Scientist: The site's most distinctive residue is a leucine on a target loop, surrounded by nanobody side chains. The target is the CRISPR-associated endoribonuclease Cas2 from Eubacteriales.

Target sequence: MRVIVFFDLPVLTESNRREYRTFRKFLIKSGFMMVQESVYCKLAQNSSVADIVVDNIKKNKPPEGLVQVLRVTEKQYNKMDFIVGEIIYVQ

Starting nanobody: QVQLAESGGGLVQAGGSLRLSCAASGRTSSIINTGWFRQAPGKERDFVAGIIKLLGYKYYADSVKGRFTITRDNYKNTLYLQMDSLKPEDTAVYYCKGVTLDGDGDDMEDVWGQGTLVTVSS

Predicted starting complex, target first:
């Protein structure tokens, strides 16, 4: 299972910017990896682990904006088409 | 570089309406958030309304909710603020603001327009 987080958060005020950085740091500390700007992904062993991951995100939600979470199987994730651009994996 | 230019300010009677415009030029694809601030005489610049780039989530200061509507035209790279039911308290210089992001989430940069005066007479 992959847990994919998409977020679109306010950053116009300093308070907004603080909440943006807090949520982004929470994702990184929780083992999410950035796929692209504002899109983060974590591998979960199974559906039960994925549920725990999603619940942890809910407990750490920012106060406003948009945060979306999508769960996909490894098979679905591996079928991703790249229509434009290249993957650059840097470890 | 991003540049912002406001227009549409003027004098209006209480209860009236105005529509402000903010034209963006330059590297507009780097803008992740845009919005409006206002500064009344002797006060700090206060947030009015904002809109997020990707999904278009809109957010407003409590003082303008239900009266002001933020919109954008991505084809024209133009942000709008429709101001209805205007009050004398809305009198201020209105500024367009953009936030750009180059690199990771720590490299945010602010861009301001020159401002447009809105005067609401009683």

Colleague: That is Leu12, numbering sequentially along each chain rather than by an antibody scheme. Binder Asn33, Phe37, Phe47, Tyr59, Lys97 and Val99 gather around it, while the binder's CDR2 loop reaches target Asp8 and its CDR3 meets target Arg17 and Tyr20. Every structure and outcome here is computed, and none is confirmed by experiment.

Scientist: What is the expected effect of I52Y, in the binder's CDR2?

Colleague: Essentially no change in predicted binding. Ile52 rests against target Asp8, Leu9 and Pro10. Tyrosine gives up Leu9 but reaches target Gly65 and hydrogen-bonds to its backbone. The trade appears even, so the starting sequence remains the working design.

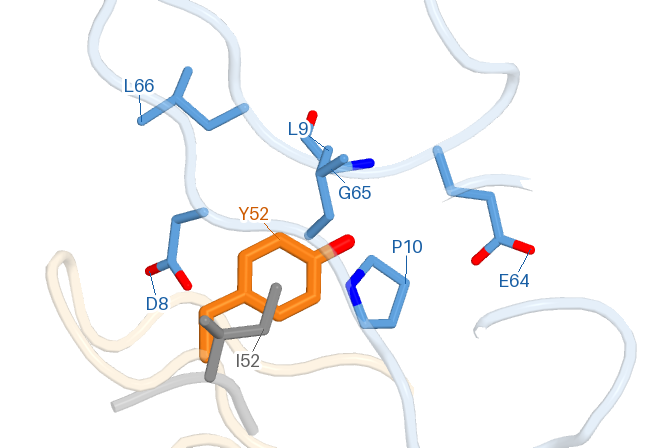
I52Y beside target Asp8, Leu9, Pro10 and Gly65, with the old side chain gray, the new one orange and target residues blue. The close-ups each come from a single predicted structure, whose polar contacts are dashed; a bond that most other predictions lack is treated as absent in the text.

Scientist: Is the I32L mutant, in CDR1, stronger or weaker?

Colleague: Neither; it is predicted to be about equal. Both isomers lie against target Val11. Nearby, binder Asn33 shifts a backbone hydrogen bond from target Leu12 to Leu9, with no evident net benefit. Ile32 stays.

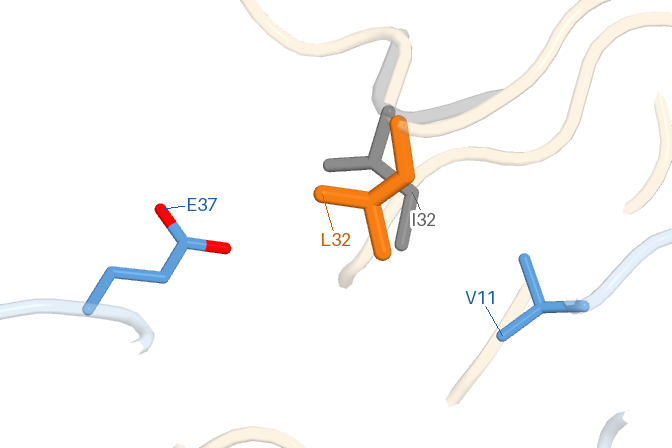
I32L with target Val11 and Glu37.

Scientist: Would N33Y, T34I and G35V together hurt binding?

Colleague: Yes, they are predicted to hurt, and are not kept. Binder Asn33 hydrogen-bonds to the backbone of target Val11 and Leu12, while its CDR1 neighbors only graze Leu12. The mutant has no reliable modelled placement. Losing the asparagine's amide is a plausible cause, but the added bulk at any of these positions could matter.

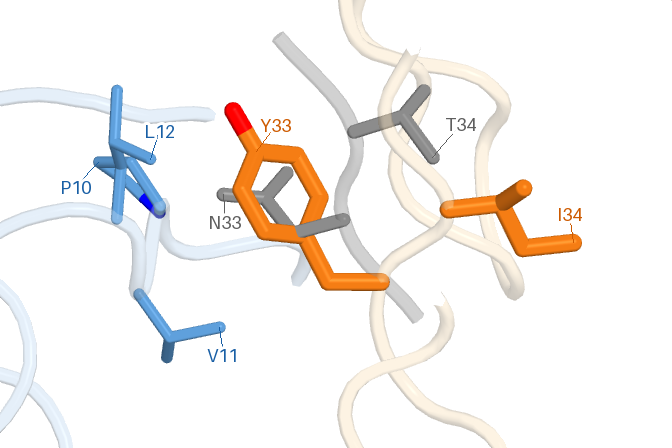
N33Y and T34I near target Pro10, Val11 and Leu12.

Scientist: Where does a mutant with G50R, Y57F and M108I stand against the working design?

Colleague: Far behind in the predictions, so it is dropped. In CDR2, Gly50 just brushes target Leu12 and Tyr57 leans on target Gly65. In CDR3, Met108 lies across target Val11, Arg17 and Tyr20. Arginine may crowd the leucine, or branched isoleucine may fit less well than flexible methionine. With no trustworthy pose, the blame cannot be assigned.

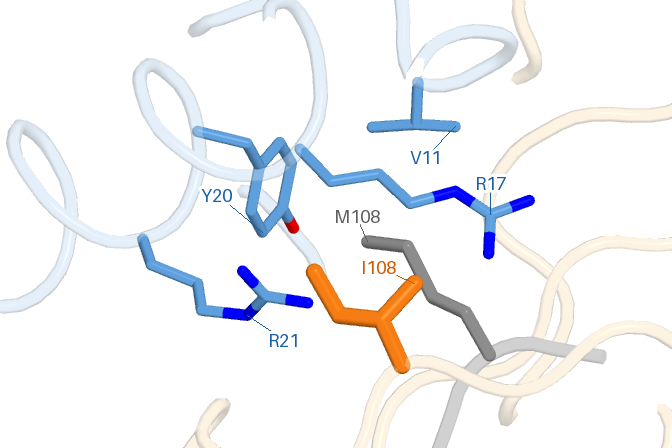
M108I with target Val11, Arg17, Tyr20 and Arg21.

Scientist: Can I order G56H without worrying about losing binding?

Colleague: Predicted binding holds steady. Gly56, in CDR2, is only marginally in contact with target Asp8, and histidine finds no lasting partner. Hydrogen bonds from binder Asn33 to target Leu12 and from binder Leu55 to Asp8 disappear without apparent cost. Gly56 stays.

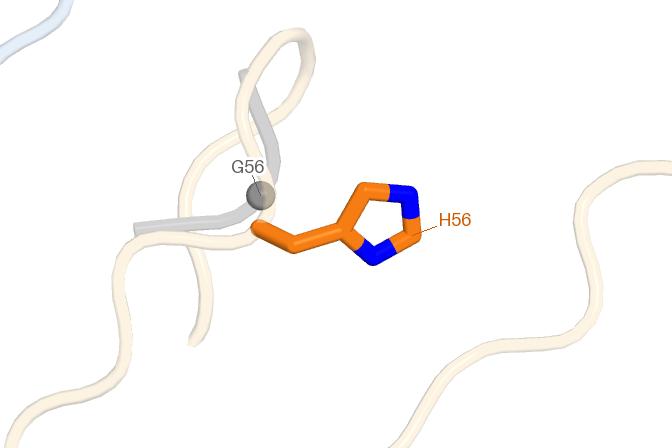
G56H, with no target residue near enough to be drawn.

Scientist: Is it true that combining Y57K, Y59L and D106Q weakens binding?

Colleague: Yes, that is the prediction, and the mutant is set aside. Binder Tyr57 meets target Gly65, Tyr59 covers target Pro10 and Leu12, and Asp106 in CDR3 skims target Arg24. The mutant cannot be placed with confidence. Removing broad aromatic surfaces could explain the loss, as could removing a negative charge near the arginine.

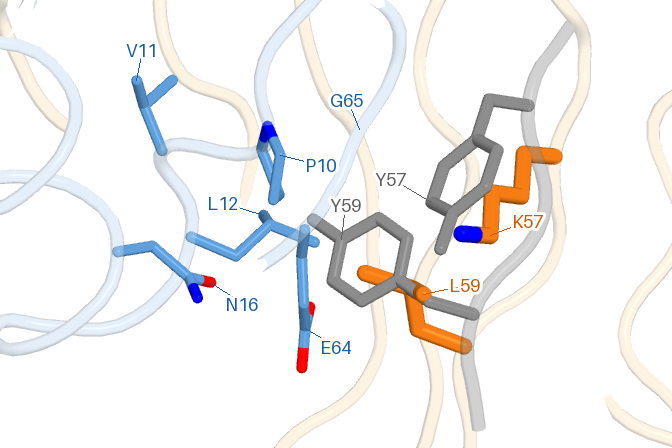
Y59L and Y57K near target Pro10, Leu12, Glu64 and Gly65.

Scientist: What should I expect from G35S, I52L and D104A together?

Colleague: No real effect on predicted binding. Binder Ser35 loses glycine's faint contact with target Leu12, and Leu52 touches the same target residues as isoleucine. In CDR3, Ala104 meets target Gln91, where aspartate only skirted Arg24. Binder Leu54 gains contact with target Phe6 and Val39, while Asn33 loses its hydrogen bonds to the target backbone. Gains and losses may cancel, and nothing is carried forward.

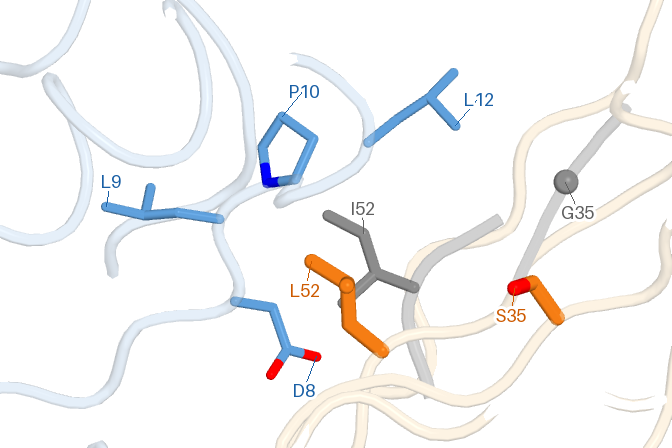
I52L and G35S with target Asp8, Leu9, Pro10 and Leu12.

Scientist: Stronger or weaker for L54A?

Colleague: About equal in the model, so Leu54 stays. This CDR2 residue hydrogen-bonds to target Asp8 through its backbone, whereas alanine has only glancing contact with target Phe7, Asp8 and Ser38. That suggests the leucine side chain contributes little.

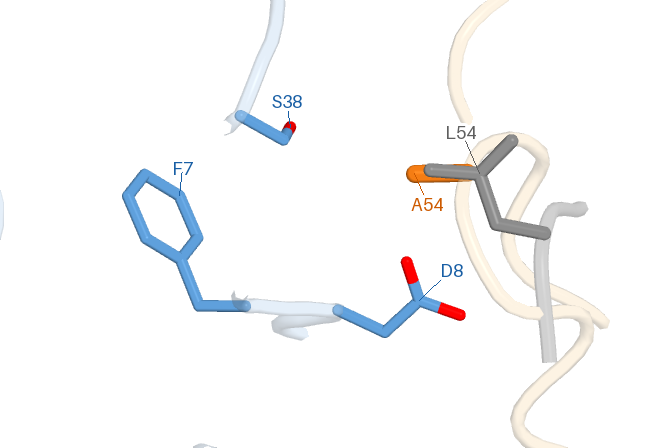
L54A with target Phe7, Asp8 and Ser38.

Scientist: Would I52V hurt how the nanobody sticks?

Colleague: No, it is predicted to help greatly, and this mutant becomes the working design. Valine, one carbon shorter, keeps target Asp8 and Leu9 but releases Pro10. Binder Asn33 now touches Pro10 and bonds to the backbone of Leu9 instead of Leu12, and binder Lys53 forms a salt bridge with target Glu37. Since isoleucine, leucine and tyrosine all rank alike, a smaller side chain may let the surrounding loops settle better.

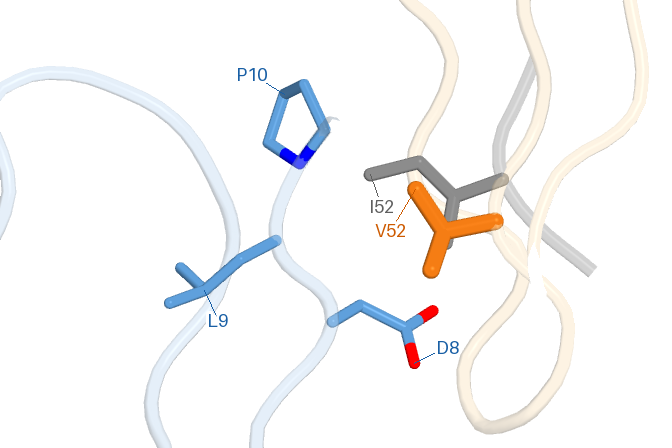
I52V against target Asp8, Leu9 and Pro10.

Scientist: Where does D104T stand relative to this new working design?

Colleague: Level with it in predicted binding. Binder Asp104 hardly reaches target Arg24, while threonine hydrogen-bonds to it through the backbone and touches target Val90. The extra contacts bring no clear gain, so the substitution is not adopted.

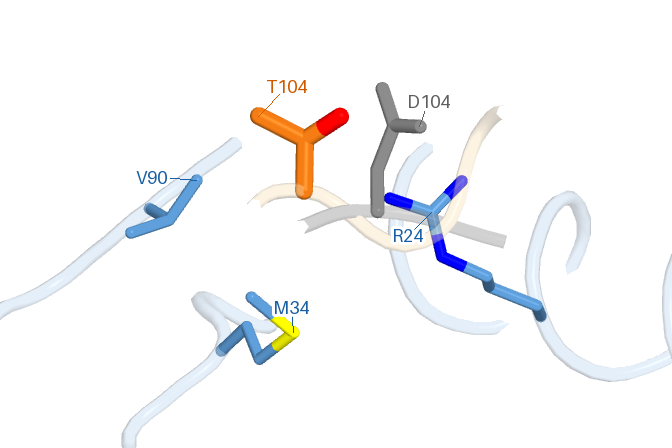
D104T near target Arg24, Met34 and Val90.

Scientist: Could I order Y59F without losing binding?

Colleague: Yes, binding is expected to hold. Phenylalanine covers target Pro10 and Leu12 as tyrosine does, suggesting that the hydroxyl is dispensable. Binder Asn33 lets go of target Leu9 and Pro10 without a penalty. Tyr59 is retained.

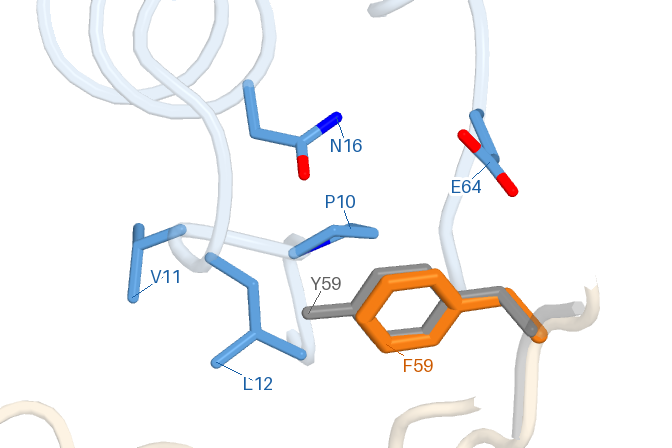
Y59F beside target Pro10, Val11 and Leu12.

Scientist: Am I right that N33K binds more poorly than the working design?

Colleague: Yes, it is predicted to be far weaker and is rejected. Binder Asn33 hydrogen-bonds to the backbone of target Leu9 and Val11 and nestles against Pro10, Val11 and Leu12. With lysine, no dependable pose emerges. A short, neutral amide probably suits this close approach to the backbone better than a long, charged chain. That also fits the earlier loss in the mutant containing N33Y.

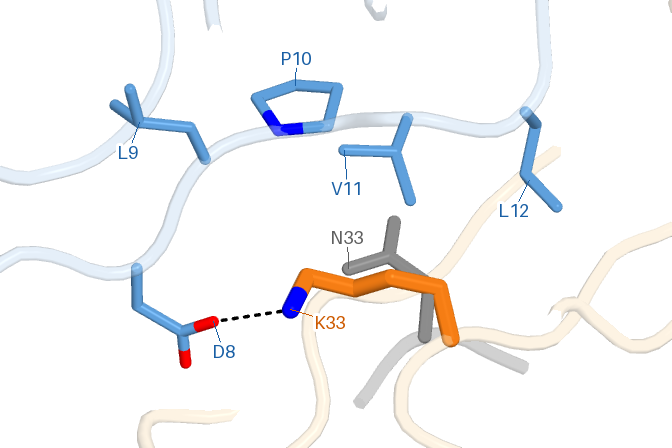
N33K with the target stretch from Asp8 to Leu12.

Scientist: What is the expected effect of G35S, L55R and D104I combined?

Colleague: A large drop in predicted binding, so none is kept. Binder Leu55, in CDR2, lies against target Phe6, Asp8, Leu66 and Gln68. Arginine keeps the backbone bond to Asp8 and adds a hydrogen bond to Gln68, but loses Phe6. Binder Ser35 has no stable contact, Ile104 reaches target Arg24 and Val90, and Asn33 loses its bonds to the target backbone. A charge in a largely hydrophobic patch is a reasonable suspect, though this mutant does not isolate it.

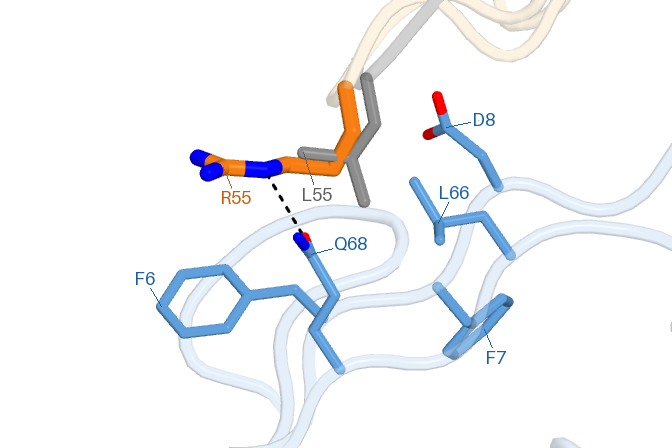
L55R among target Phe6, Phe7, Asp8, Leu66 and Gln68.

Scientist: With Val52 now in place, is I32L stronger or weaker?

Colleague: Weaker, by prediction, so Ile32 stays. Here isoleucine touches target Val11 and Glu37, and leucine keeps only Val11. CDR2 contacts also shift: Leu55 loses its packing against target Asp8 and Gln68, and Gly56 loses its backbone bond to Asp8, although Lys53 gains one. A substitution that is neutral in the starting sequence can evidently cost something in a different background.

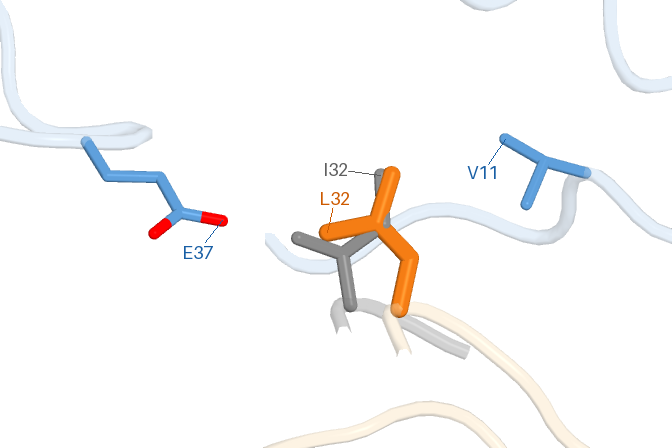
I32L in the Val52 design, with target Val11 and Glu37.

Scientist: Would L54G hurt?

Colleague: No real effect is predicted, and Leu54 remains. Glycine trades the backbone hydrogen bond to target Asp8 for a faint touch. Binder Tyr59 gains bonds to the backbone of target Val11 and Leu12, while the salt bridge from binder Lys53 to target Glu37 disappears. That bridge alone is therefore unlikely to explain the benefit of Val52.

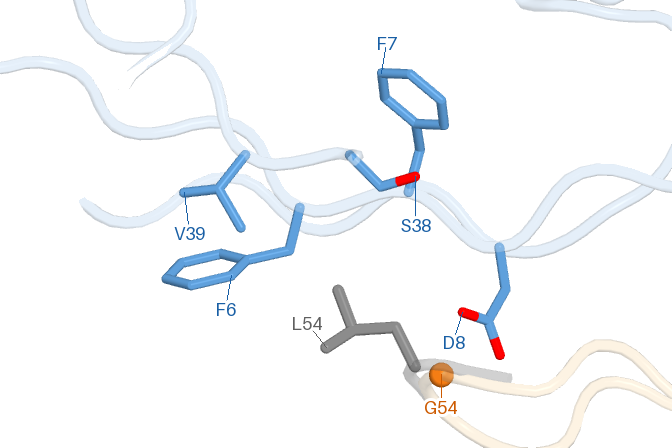
L54G near target Phe6, Phe7, Asp8, Ser38 and Val39.

Scientist: Where does a mutant with G103W, D104T and D110M, all in CDR3, stand?

Colleague: Ahead in predicted binding, and it becomes the working design. Binder Gly103 scarcely meets target Met34, whereas tryptophan rests on target Val90. Binder Thr104 and Gly105 form backbone hydrogen bonds to target Arg24. Met110 lies against target Arg17, replacing aspartate's salt bridge. D104T alone is neutral, so the gain presumably involves the added nonpolar surface at 103 or 110, or the combination.

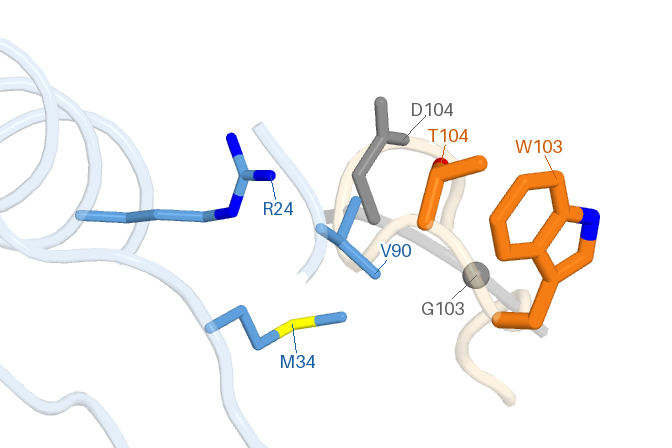
D104T and G103W near target Arg24, Met34 and Val90.

Scientist: Can I order L55Y on that background without losing binding?

Colleague: No, predicted binding drops, so Leu55 stays. Leucine now contacts target Phe6, Phe7, Asp8, Leu66 and Gln68. Tyrosine retains only Asp8 and Leu66, and binder Gly56 loses its backbone bond to Asp8. The rigid ring probably fits this patch less well. As in the mutant containing L55R, contact with Phe6 is lost.

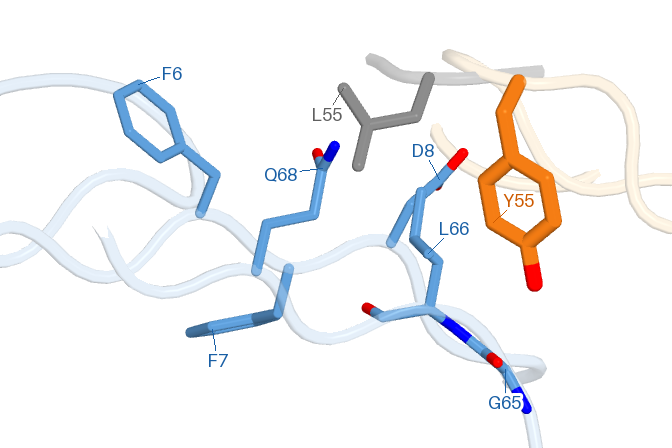
L55Y among target Phe6, Phe7, Asp8, Leu66 and Gln68.

Scientist: Is it true that V52T binds more poorly than the working design?

Colleague: No, predicted binding is comparable. Threonine keeps target Asp8 and Leu9, adds Pro10 and hydrogen-bonds to Asp8, while binder Leu54 and Leu55 lose some contacts with the target's strands. Threonine and valine have nearly the same shape, which suggests that size matters more here than polarity. Val52 stays.

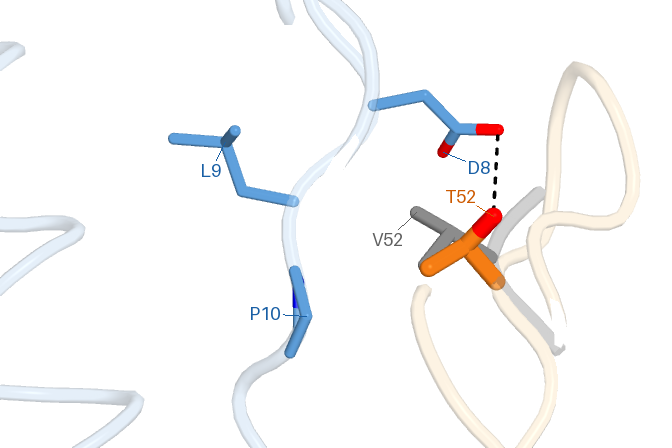
V52T against target Asp8, Leu9 and Pro10.

Scientist: Which design is best overall?

Colleague: The one carrying I52V, G103W, D104T and D110M. It is predicted to bind far better than the starting nanobody, with a confidently modelled interface.

Final sequence: QVQLAESGGGLVQAGGSLRLSCAASGRTSSIINTGWFRQAPGKERDFVAGIVKLLGYKYYADSVKGRFTITRDNYKNTLYLQMDSLKPEDTAVYYCKGVTLDWTGDDMEMVWGQGTLVTVSS

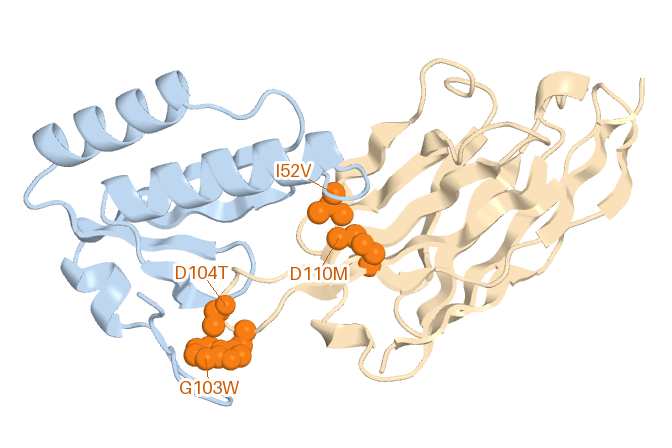
The final complex, with the target pale blue, the binder pale orange and side chains that differ from the start as orange spheres.

Scientist: What does this target want from a binder?

Colleague: The predictions favor a close fit along the target stretch from Asp8 to Leu12. Binder Phe37, Phe47, Val99 and an aromatic ring at 59 surround Leu12, while Asn33 and Lys97 bond to the loop's backbone. The binder backbone from 54 to 57 holds target Asp8. Position 52 does best with a small branched residue, valine or threonine, 55 with leucine against the hydrophobic patch, and 32 with isoleucine once Val52 is present. In CDR3, Met108 covers target Val11, Arg17 and Tyr20, and Trp103, Thr104 and Met110 are favored as a set, meeting target Val90, Arg24 and Arg17 respectively.

Binder position 54 tolerates smaller residues. The predictions argue against lysine at 33, tyrosine at 55 and anything larger than valine at 52. Less certainly, because they appear only in combinations, they also discourage tyrosine at 33, arginine at 50 or 55, and removing the rings at both 57 and 59.